Scientist: The target is a bacterial DUF1972 domain-containing protein, possibly just one domain of it: MKQSVYIIGSKGIPAKYGGFETFVEKLTEYQKDSNIQYYVACMRENSAKSGITDDQFEHNGAICFNIDVPNIGPARAIAYDIAAVNKAIELAKKNKDEAPIFYVLACRIGPFISGLKKKFVQSEAVCW

The starting design is an 80-residue minibinder: QNFKGFKGIKYMKVEPIGEDVWEATLISEKGVTVIVIADKETLKEAKEYFGYEEDEDETEDEKEINLLLFIASIFLKIIN

Computed backbone of the complex, before any changes:
């Protein structure tokens, strides 16, 4: 059975720009045919820039799900994260995920990407 | 260790992973894992959003760690 991993907090994929977004793009690209099923939360407005209007779509083998994010000022990022987690829980229950992992990226700026990269690279190395 | 106000957590860890960046890992008794990575700015926003009151007897690091644990436990409670 595949391990489900829900990625929360990035603007989503497909990604052309952005620290977290390009990191998630590469992560999902390299994980094809792995024992991991990625689910990636996406801001609906971001997906629309790629011409994607469906509530859910596939990219790099990841199941991407769009979230409507209210424009409520400084708490917008936290509201997005909460909305995305709620939707991810619905998906996990629907898919009968037994032990899902929820990864919440609540950092604003990609200067922390090297730390994230090291963590994921070490996990892949252990798996080989 | 018992986590205040949150039953059903079997594993809990907080560690720094960068300059002013913390990672909290919580695993429920059901085996659900929540990992939250937050910086200082995000913690300030979350404190206001949730109306979180800090304990004045805590150090600044303890305040930030406890806030992050509170946030992570909210996500885990939503899962339950």
């Amino acid at each position: 059975m595949k391990q489900s991993v829900y990625i929360i907090g990035s603007k989503g994929i497909p990604a052309k720009y952005g620290g977290f977004e390009t990191f998630v793009e590469k992560l999902t690209e390299y994980q094809k045919d792995s024992n991991i099923q990625y689910y990636v939360a996406c801001m609906r407005e971001n997906s629309a820039k790629s011409g994607i209007t469906d509530d859910q779509f596939e990219h790099n083998g990841a199941i991407c799900f769009n979230i409507d994010v209210p424009n409520i000022g400084p708490a917008r990022a936290i509201a997005y994260d909460i909305a995305a987690v709620n939707k991810a829980i619905e998906l996990a229950k629907k898919n009968k995920d037994e032990a899902p992992i929820f990864y919440v990226l609540a950092c604003r700026i990609g200067p922390f990407i090297s730390g994230l990269k090291k963590k994921f690279v070490q996990s892949e190395a252990v798996c080989w | 260790q018992n986590f205040k106000g949150f039953k059903g957590i079997k594993y809990m860890k907080v560690e720094p992973i960068g300059e002013d960046v913390w990672e909290a890992t919580l695993i429920s008794e059901k085996g659900v894992t929540v990992i939250v990575i937050a910086d200082k700015e995000t913690l300030k926003e979350a404190k206001e959003y949730f109306g979180y009151e800090e304990d004045e007897d805590e150090t600044e690091d303890e305040k930030e760690i406890n806030l992050l644990l509170f946030i992570a436990s909210i996500f885990l409670k939503i899962i339950n």

Where do they meet?

Colleague: The binder's third strand pairs with the target strand running from Ile101 to Ala106, and its helices cover a largely hydrophobic target helix bearing Ala75, Ile78, Ile82, Val85 and Ile89. Nearby target loops supply Cys107, Arg108 and Phe112. All structures and outcomes here are computed predictions, unverified by measurement.

Scientist: Tyr49, in the binder's first helix, rests on target Ala75, Ile78 and Ile82. What happens to affinity with Y49F?

Colleague: Predicted affinity holds steady. Phenylalanine keeps those partners, though binder Phe50 loses target Ile82. The hydroxyl seems dispensable, and the starting design remains the parent, the best so far on which each variant builds.

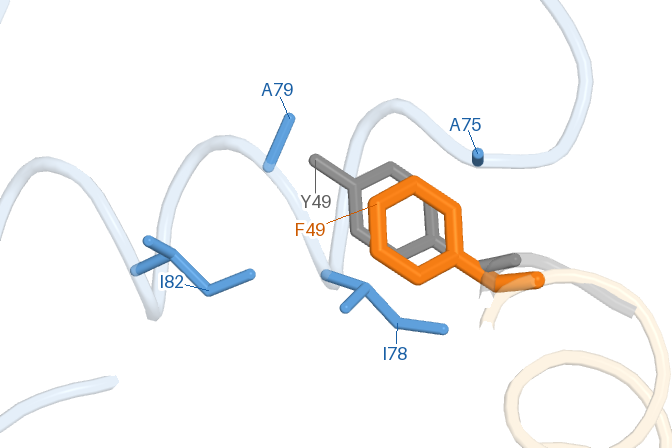
Y49F beside target Ala75, Ile78 and Ile82, with the old side chain gray, the new one orange and target residues blue. Each close-up shows one of several predicted models, with close polar atoms joined by dashes; the text goes by what most predictions agree on, which may be fewer bonds.

Scientist: Binder Ile35 and Ile37 both touch target Tyr103 and make backbone hydrogen bonds along its strand. Would I35T+I37E be a gain or a loss?

Colleague: A large predicted loss, with no reliable bound arrangement. Polar side chains probably suit this hydrophobic surface poorly, though the two changes can't be separated.

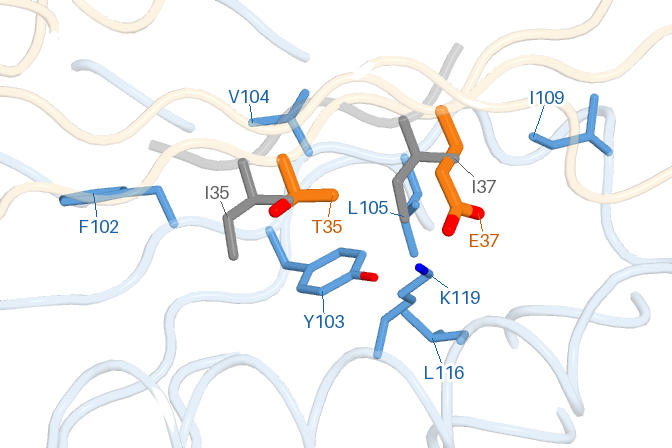
I35T+I37E along target Phe102, Tyr103, Val104 and Leu105.

Scientist: Glu23, in the binder's second strand, forms a salt bridge with target Lys119, while Phe50 in its first helix meets target Ile78 and Ile82. Up, down or flat for E23A+F50I?

Colleague: Flat, as modelled, so the parent stays. The bridge disappears and the binder shifts, bringing Ile50 against target Ile113 and taking binder Tyr49 off target Ile78 and Ile82. The new placement may offset what is lost.

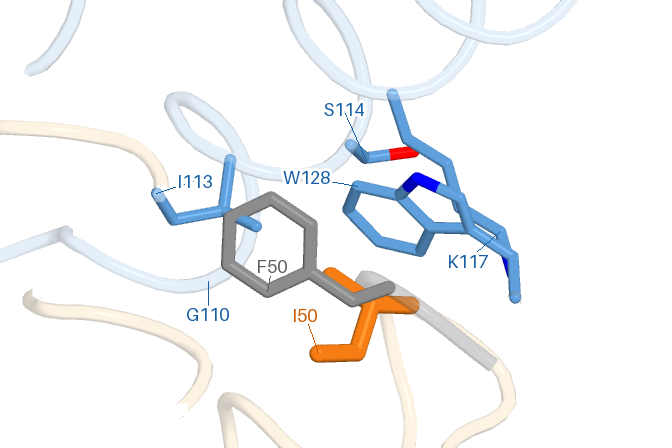
F50I near target Gly110, Ile113 and Ser114, with the old binder laid onto the new pose.

Scientist: Binder Thr33 hydrogen-bonds through its backbone to target Pro100 and Phe102 and touches Ile101; binder Ile37 lies against target Tyr103. Briefly, T33D+I37E and binding?

Colleague: It's predicted to impair it, and the binder's placement becomes uncertain. Burying carboxylates along the paired strands would cost them their water, a plausible penalty for either change.

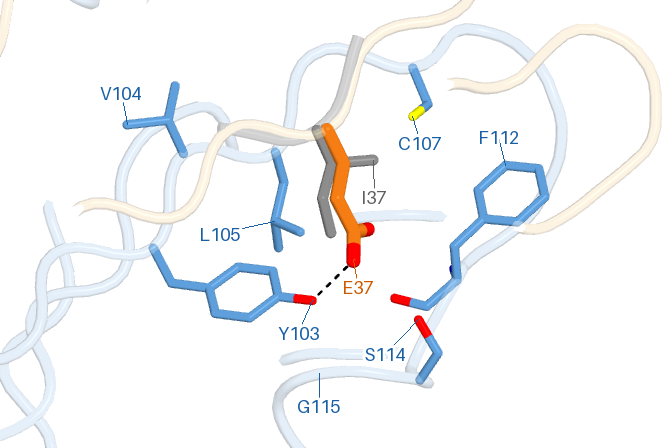
I37E near target Tyr103, Leu105, Cys107 and Phe112.

Scientist: Val34, on the binder's pairing strand, only grazes target Phe102. Glu45, in its first helix, forms a salt bridge with target Arg108. What does V34A+E45N do to affinity?

Colleague: Predicted affinity falls, and no dependable complex emerges. Asparagine lacks the charge for that bridge, and alanine favors strands less than valine does. Either could be responsible.

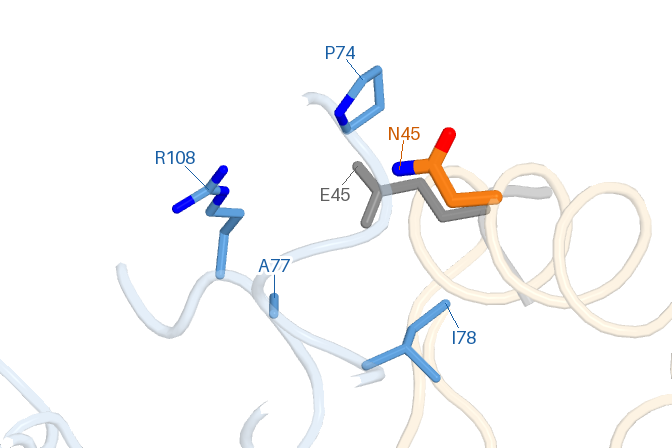
E45N near target Pro74, Ala77, Ile78 and Arg108.

Scientist: Binder Val32 sits against target Pro100 and Phe102, and binder Ile37 against target Tyr103. Is V32T+I37V a gain or a loss?

Colleague: Neither, by prediction, and the parent is unchanged. Thr32 keeps only target Phe102, while Val37 retains target Tyr103 and the backbone bonds. Both replacements are beta-branched, which probably preserves the strand.

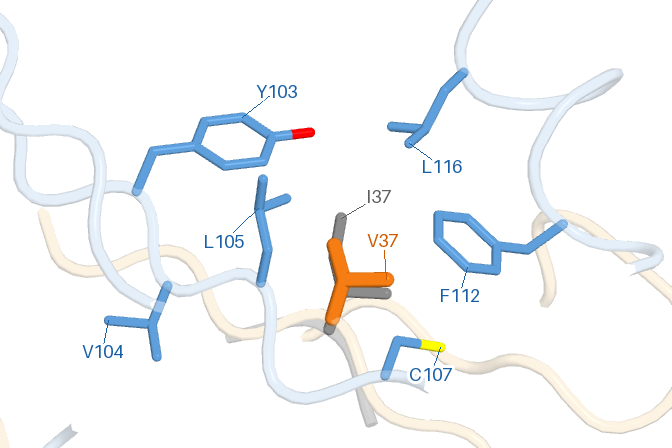
I37V among target Tyr103, Leu105, Cys107 and Phe112.

Scientist: Ala46, in the binder's first helix, touches target Ile78. Does A46L send binding up, down or flat?

Colleague: Up, in the prediction, making this the new parent. Leu46 still meets target Ile78. Binder Ala38 gains target Ala106, while binder Phe50 and Phe75 lose target Ile78 and Asp81, respectively. The larger hydrophobic side chain likely fills the space beside the target helix better.

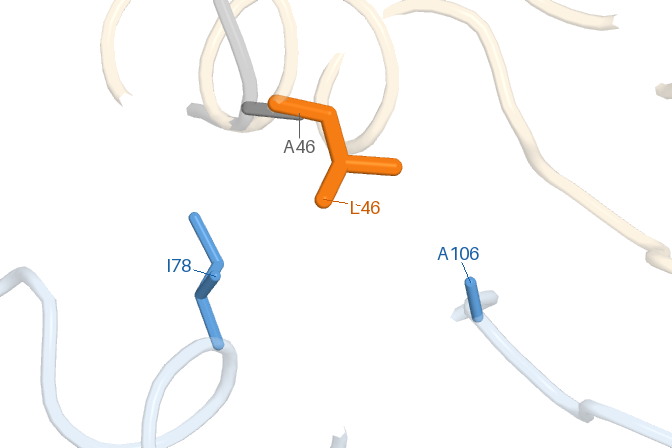
A46L beside target Ile78 and Ala106.

Scientist: Binder Leu46 now leans on target Ile78, and Glu64, in the binder's second helix, has no lasting target contact. In brief, L46A+E64I?

Colleague: It's expected to impair binding. Ala46 still touches target Ile78, Ile64 finds no steady partner, and the contact shifts that came with leucine reverse. That fits leucine being useful, though E64I may contribute too.

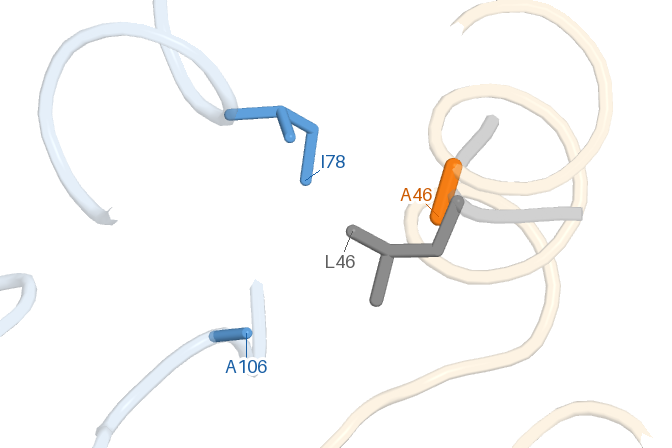
L46A beside target Ile78 and Ala106.

Scientist: Asp39, on the binder's pairing strand, contacts target Cys107, and binder Leu46 covers target Ile78. What happens to affinity with D39Y+L46A?

Colleague: Computed affinity falls. Tyr39 reaches target Ile109 and hydrogen-bonds to the backbone of Gly110 and Pro111, but Ala46 has no consistent partner. Binder Val21, Val32 and Ala38 also lose contacts, so the new bonds may come at the expense of the wider fit.

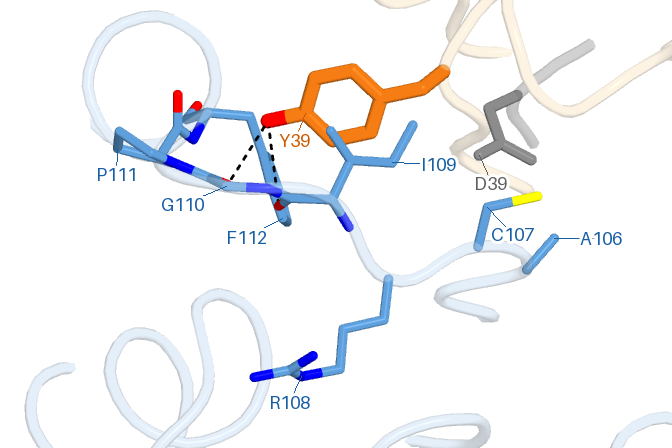
D39Y beside the target stretch from Ala106 to Phe112.

Scientist: Take D39Y alone, again replacing the binder aspartate next to target Cys107. Gain or loss?

Colleague: A large loss is predicted. Tyr39 meets target Cys107 and Ile109, but binder Val21 loses target Cys107, and binder Ala38 and Thr42 lose target Ala106. The bulky ring may pry this region apart. The contacts don't clearly explain why it fares worse here than with L46A.

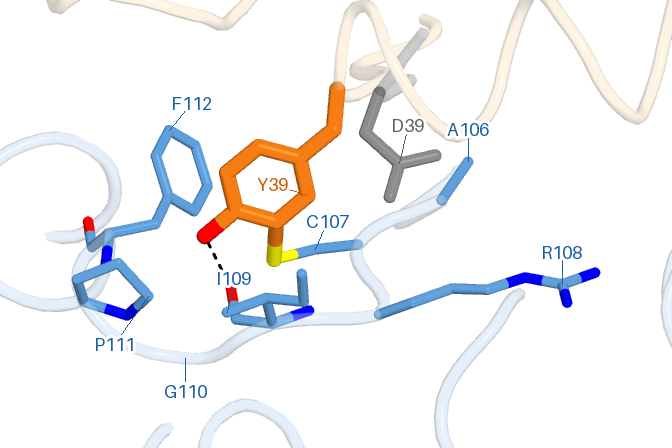
D39Y near target Cys107, Arg108 and Ile109.

Scientist: Val21, in the binder's second strand, touches target Cys107, and binder Ile37 touches both that cysteine and target Tyr103. Up, down or flat for V21S+I37E?

Colleague: Far down, as predicted, with no trustworthy placement. Every variant carrying Glu37 has fared badly, suggesting that charge doesn't suit this hydrophobic patch, although that change never appears alone.

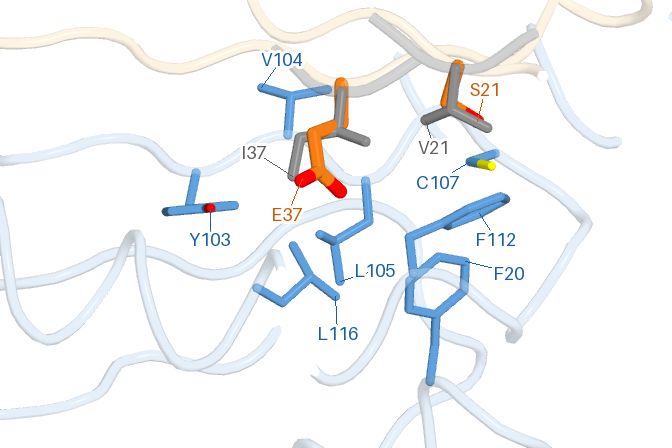
V21S+I37E near target Tyr103, Cys107 and Phe112, with the variant laid onto the earlier design's pose.

Scientist: Glu15, in the binder's first strand, just brushes target Lys119. Briefly, E15Y and binding?

Colleague: No appreciable predicted effect, so it isn't kept. Tyr15 makes no stable target contact, probably being too peripheral to bury its ring.

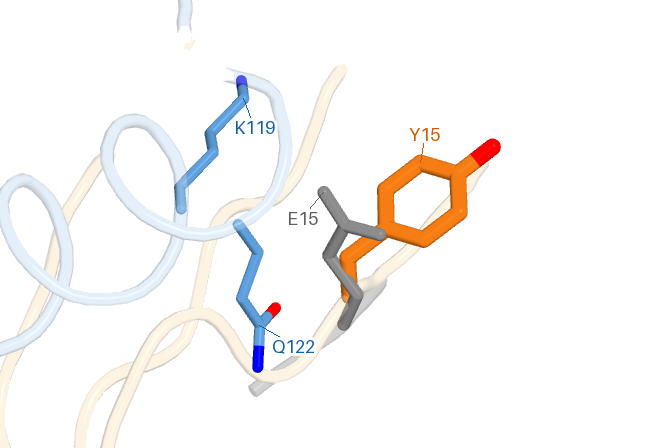
E15Y near target Lys119 and Gln122.

Scientist: Lys30, in a binder loop, makes only glancing contact with target Glu98. How does affinity respond to K30H?

Colleague: It's expected to hold steady, leaving the parent in place. Histidine's contact is just as faint, so the lysine's charge apparently contributes little.

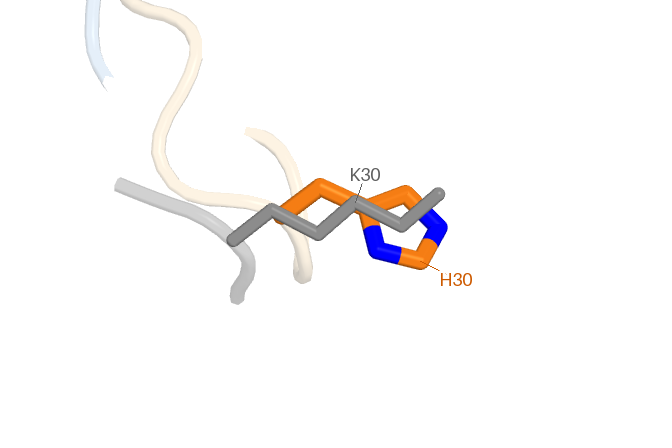
K30H, with no target residue close enough to be drawn.

Scientist: Binder Ile37 lies against target Tyr103 and Cys107. Phe75, in the binder's second helix, rests on target Val85 and Val104. Would I37V+F75Y be a gain or a loss?

Colleague: A predicted gain, and both changes enter the parent. Val37 keeps its partners and backbone bonds and adds target Phe112, while Tyr75 adds target Ile82. The packing may be snugger on both sides of the paired strands. Val37 appeared earlier in a neutral pair, but neither change is isolated, so neither gets sole credit.

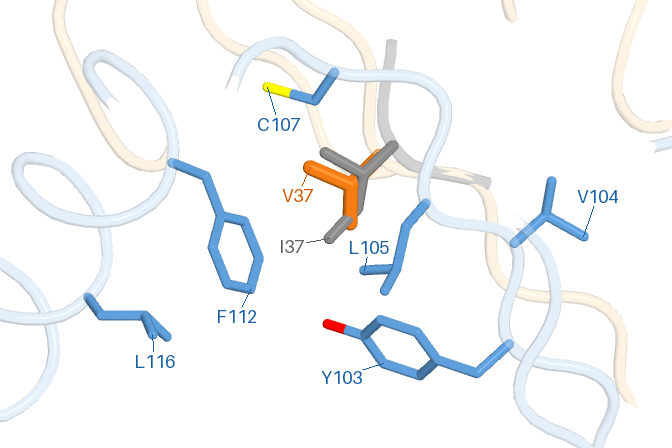
I37V surrounded by target Tyr103, Leu105, Cys107 and Phe112.

Scientist: On the binder's pairing strand, Val32 contacts target Pro100 and Phe102, and Val36 contacts target Val104. Is V32L+V36Q up, down or flat?

Colleague: Down, in the model. Leu32 loses target Phe102. Gln36 still touches target Val104 and hydrogen-bonds to its backbone, but binder Asp39 loses target Arg108 and Pro111. Giving up beta-branching, or putting an amide in a nonpolar spot, may outweigh the added bond.

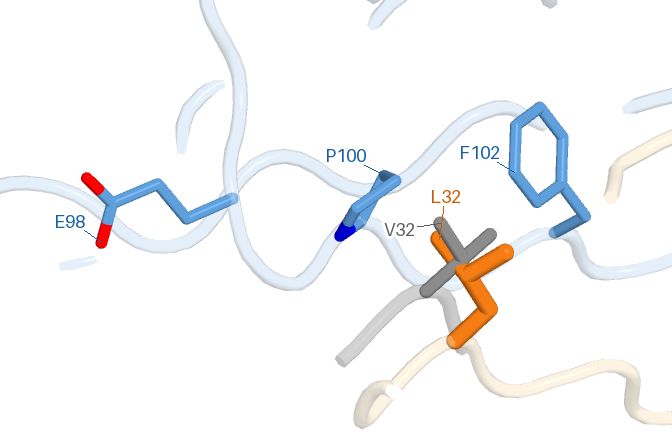
V32L near target Glu98, Pro100 and Phe102.

Scientist: Glu41, in the binder's first helix, lies against target Arg108. In short, E41D and binding?

Colleague: Essentially no computed effect, and it isn't carried forward. Asp41 keeps the contact and forms a salt bridge with that arginine. Water may compete well enough to leave little net benefit.

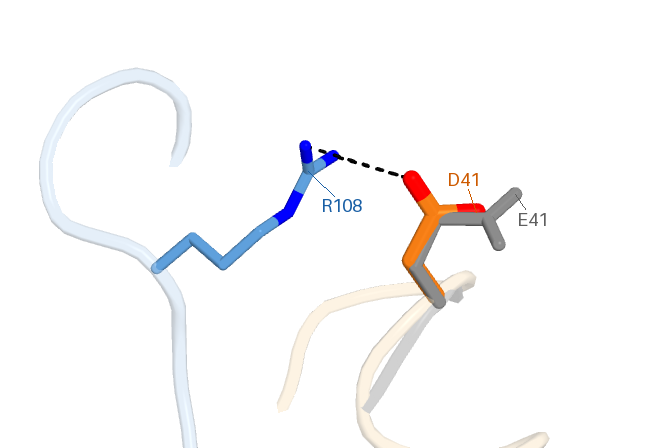
E41D beside target Arg108.

Scientist: Binder Tyr49 still rests on target Ala75, Ile78 and Ile82. What happens to affinity when Y49F goes into the current parent?

Colleague: Predicted affinity rises, and the change is kept. Phe49 holds target Ala75 and Ile78, though it and binder Phe50 and Tyr75 all lose target Ile82. The contacts don't explain the gain. Since the same change was neutral at the start, its value seems to depend on the changes adopted since.

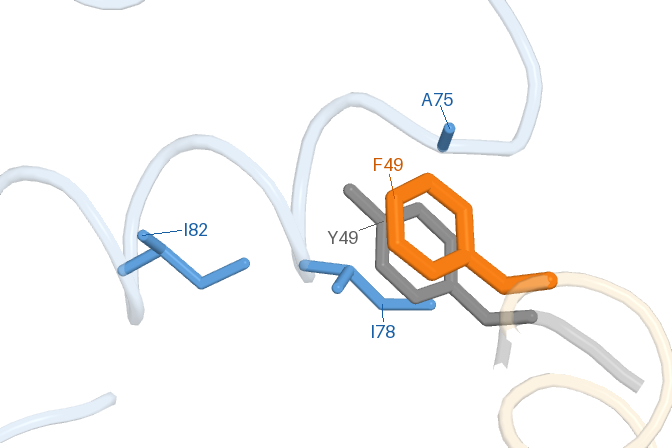
Y49F against target Ala75, Ile78 and Ile82.

Scientist: Which design is best overall?

Colleague: That last variant, carrying I37V+A46L+Y49F+F75Y. It has a confidently modelled interface and is predicted to bind far better than the starting design: QNFKGFKGIKYMKVEPIGEDVWEATLISEKGVTVIVVADKETLKELKEFFGYEEDEDETEDEKEINLLLFIASIYLKIIN

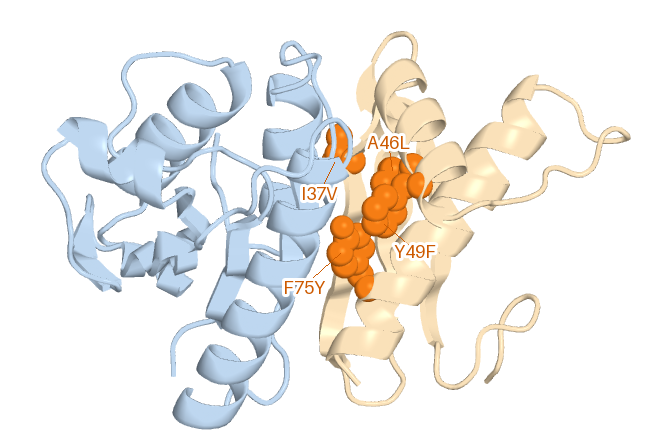
The final complex, with the target pale blue, the binder pale orange and side chains that differ from the start as orange spheres.

Scientist: So what does this target want from a binder?

Colleague: The predictions favor a strand paired with the target's Pro100 to Ala106, through backbone bonds from binder Thr33, Ile35 and Val37. Uncharged, beta-branched side chains suit that strand: valine or threonine at binder position 32, valine at 36, and valine or isoleucine at 37, facing target Tyr103, Cys107 and Phe112.

They also favor hydrophobic cover for the target helix. That means binder Leu46 on target Ile78, an aromatic ring at binder position 49, preferably phenylalanine in the final setting, and binder Tyr75 and Ile79 against target Val85 and Ile89, respectively. Beside target Cys107 and Arg108, the best design keeps the binder's compact Asp39 and its Glu45 salt bridge.

The predictions argue against a bulky ring at binder position 39 and, from paired changes only, against charge at 33 or 37 and polar replacements at 21, 35 or 36. The changes tried at peripheral positions 15, 30 and 41 offer little, and an extra hydrogen bond or salt bridge doesn't by itself improve predicted binding.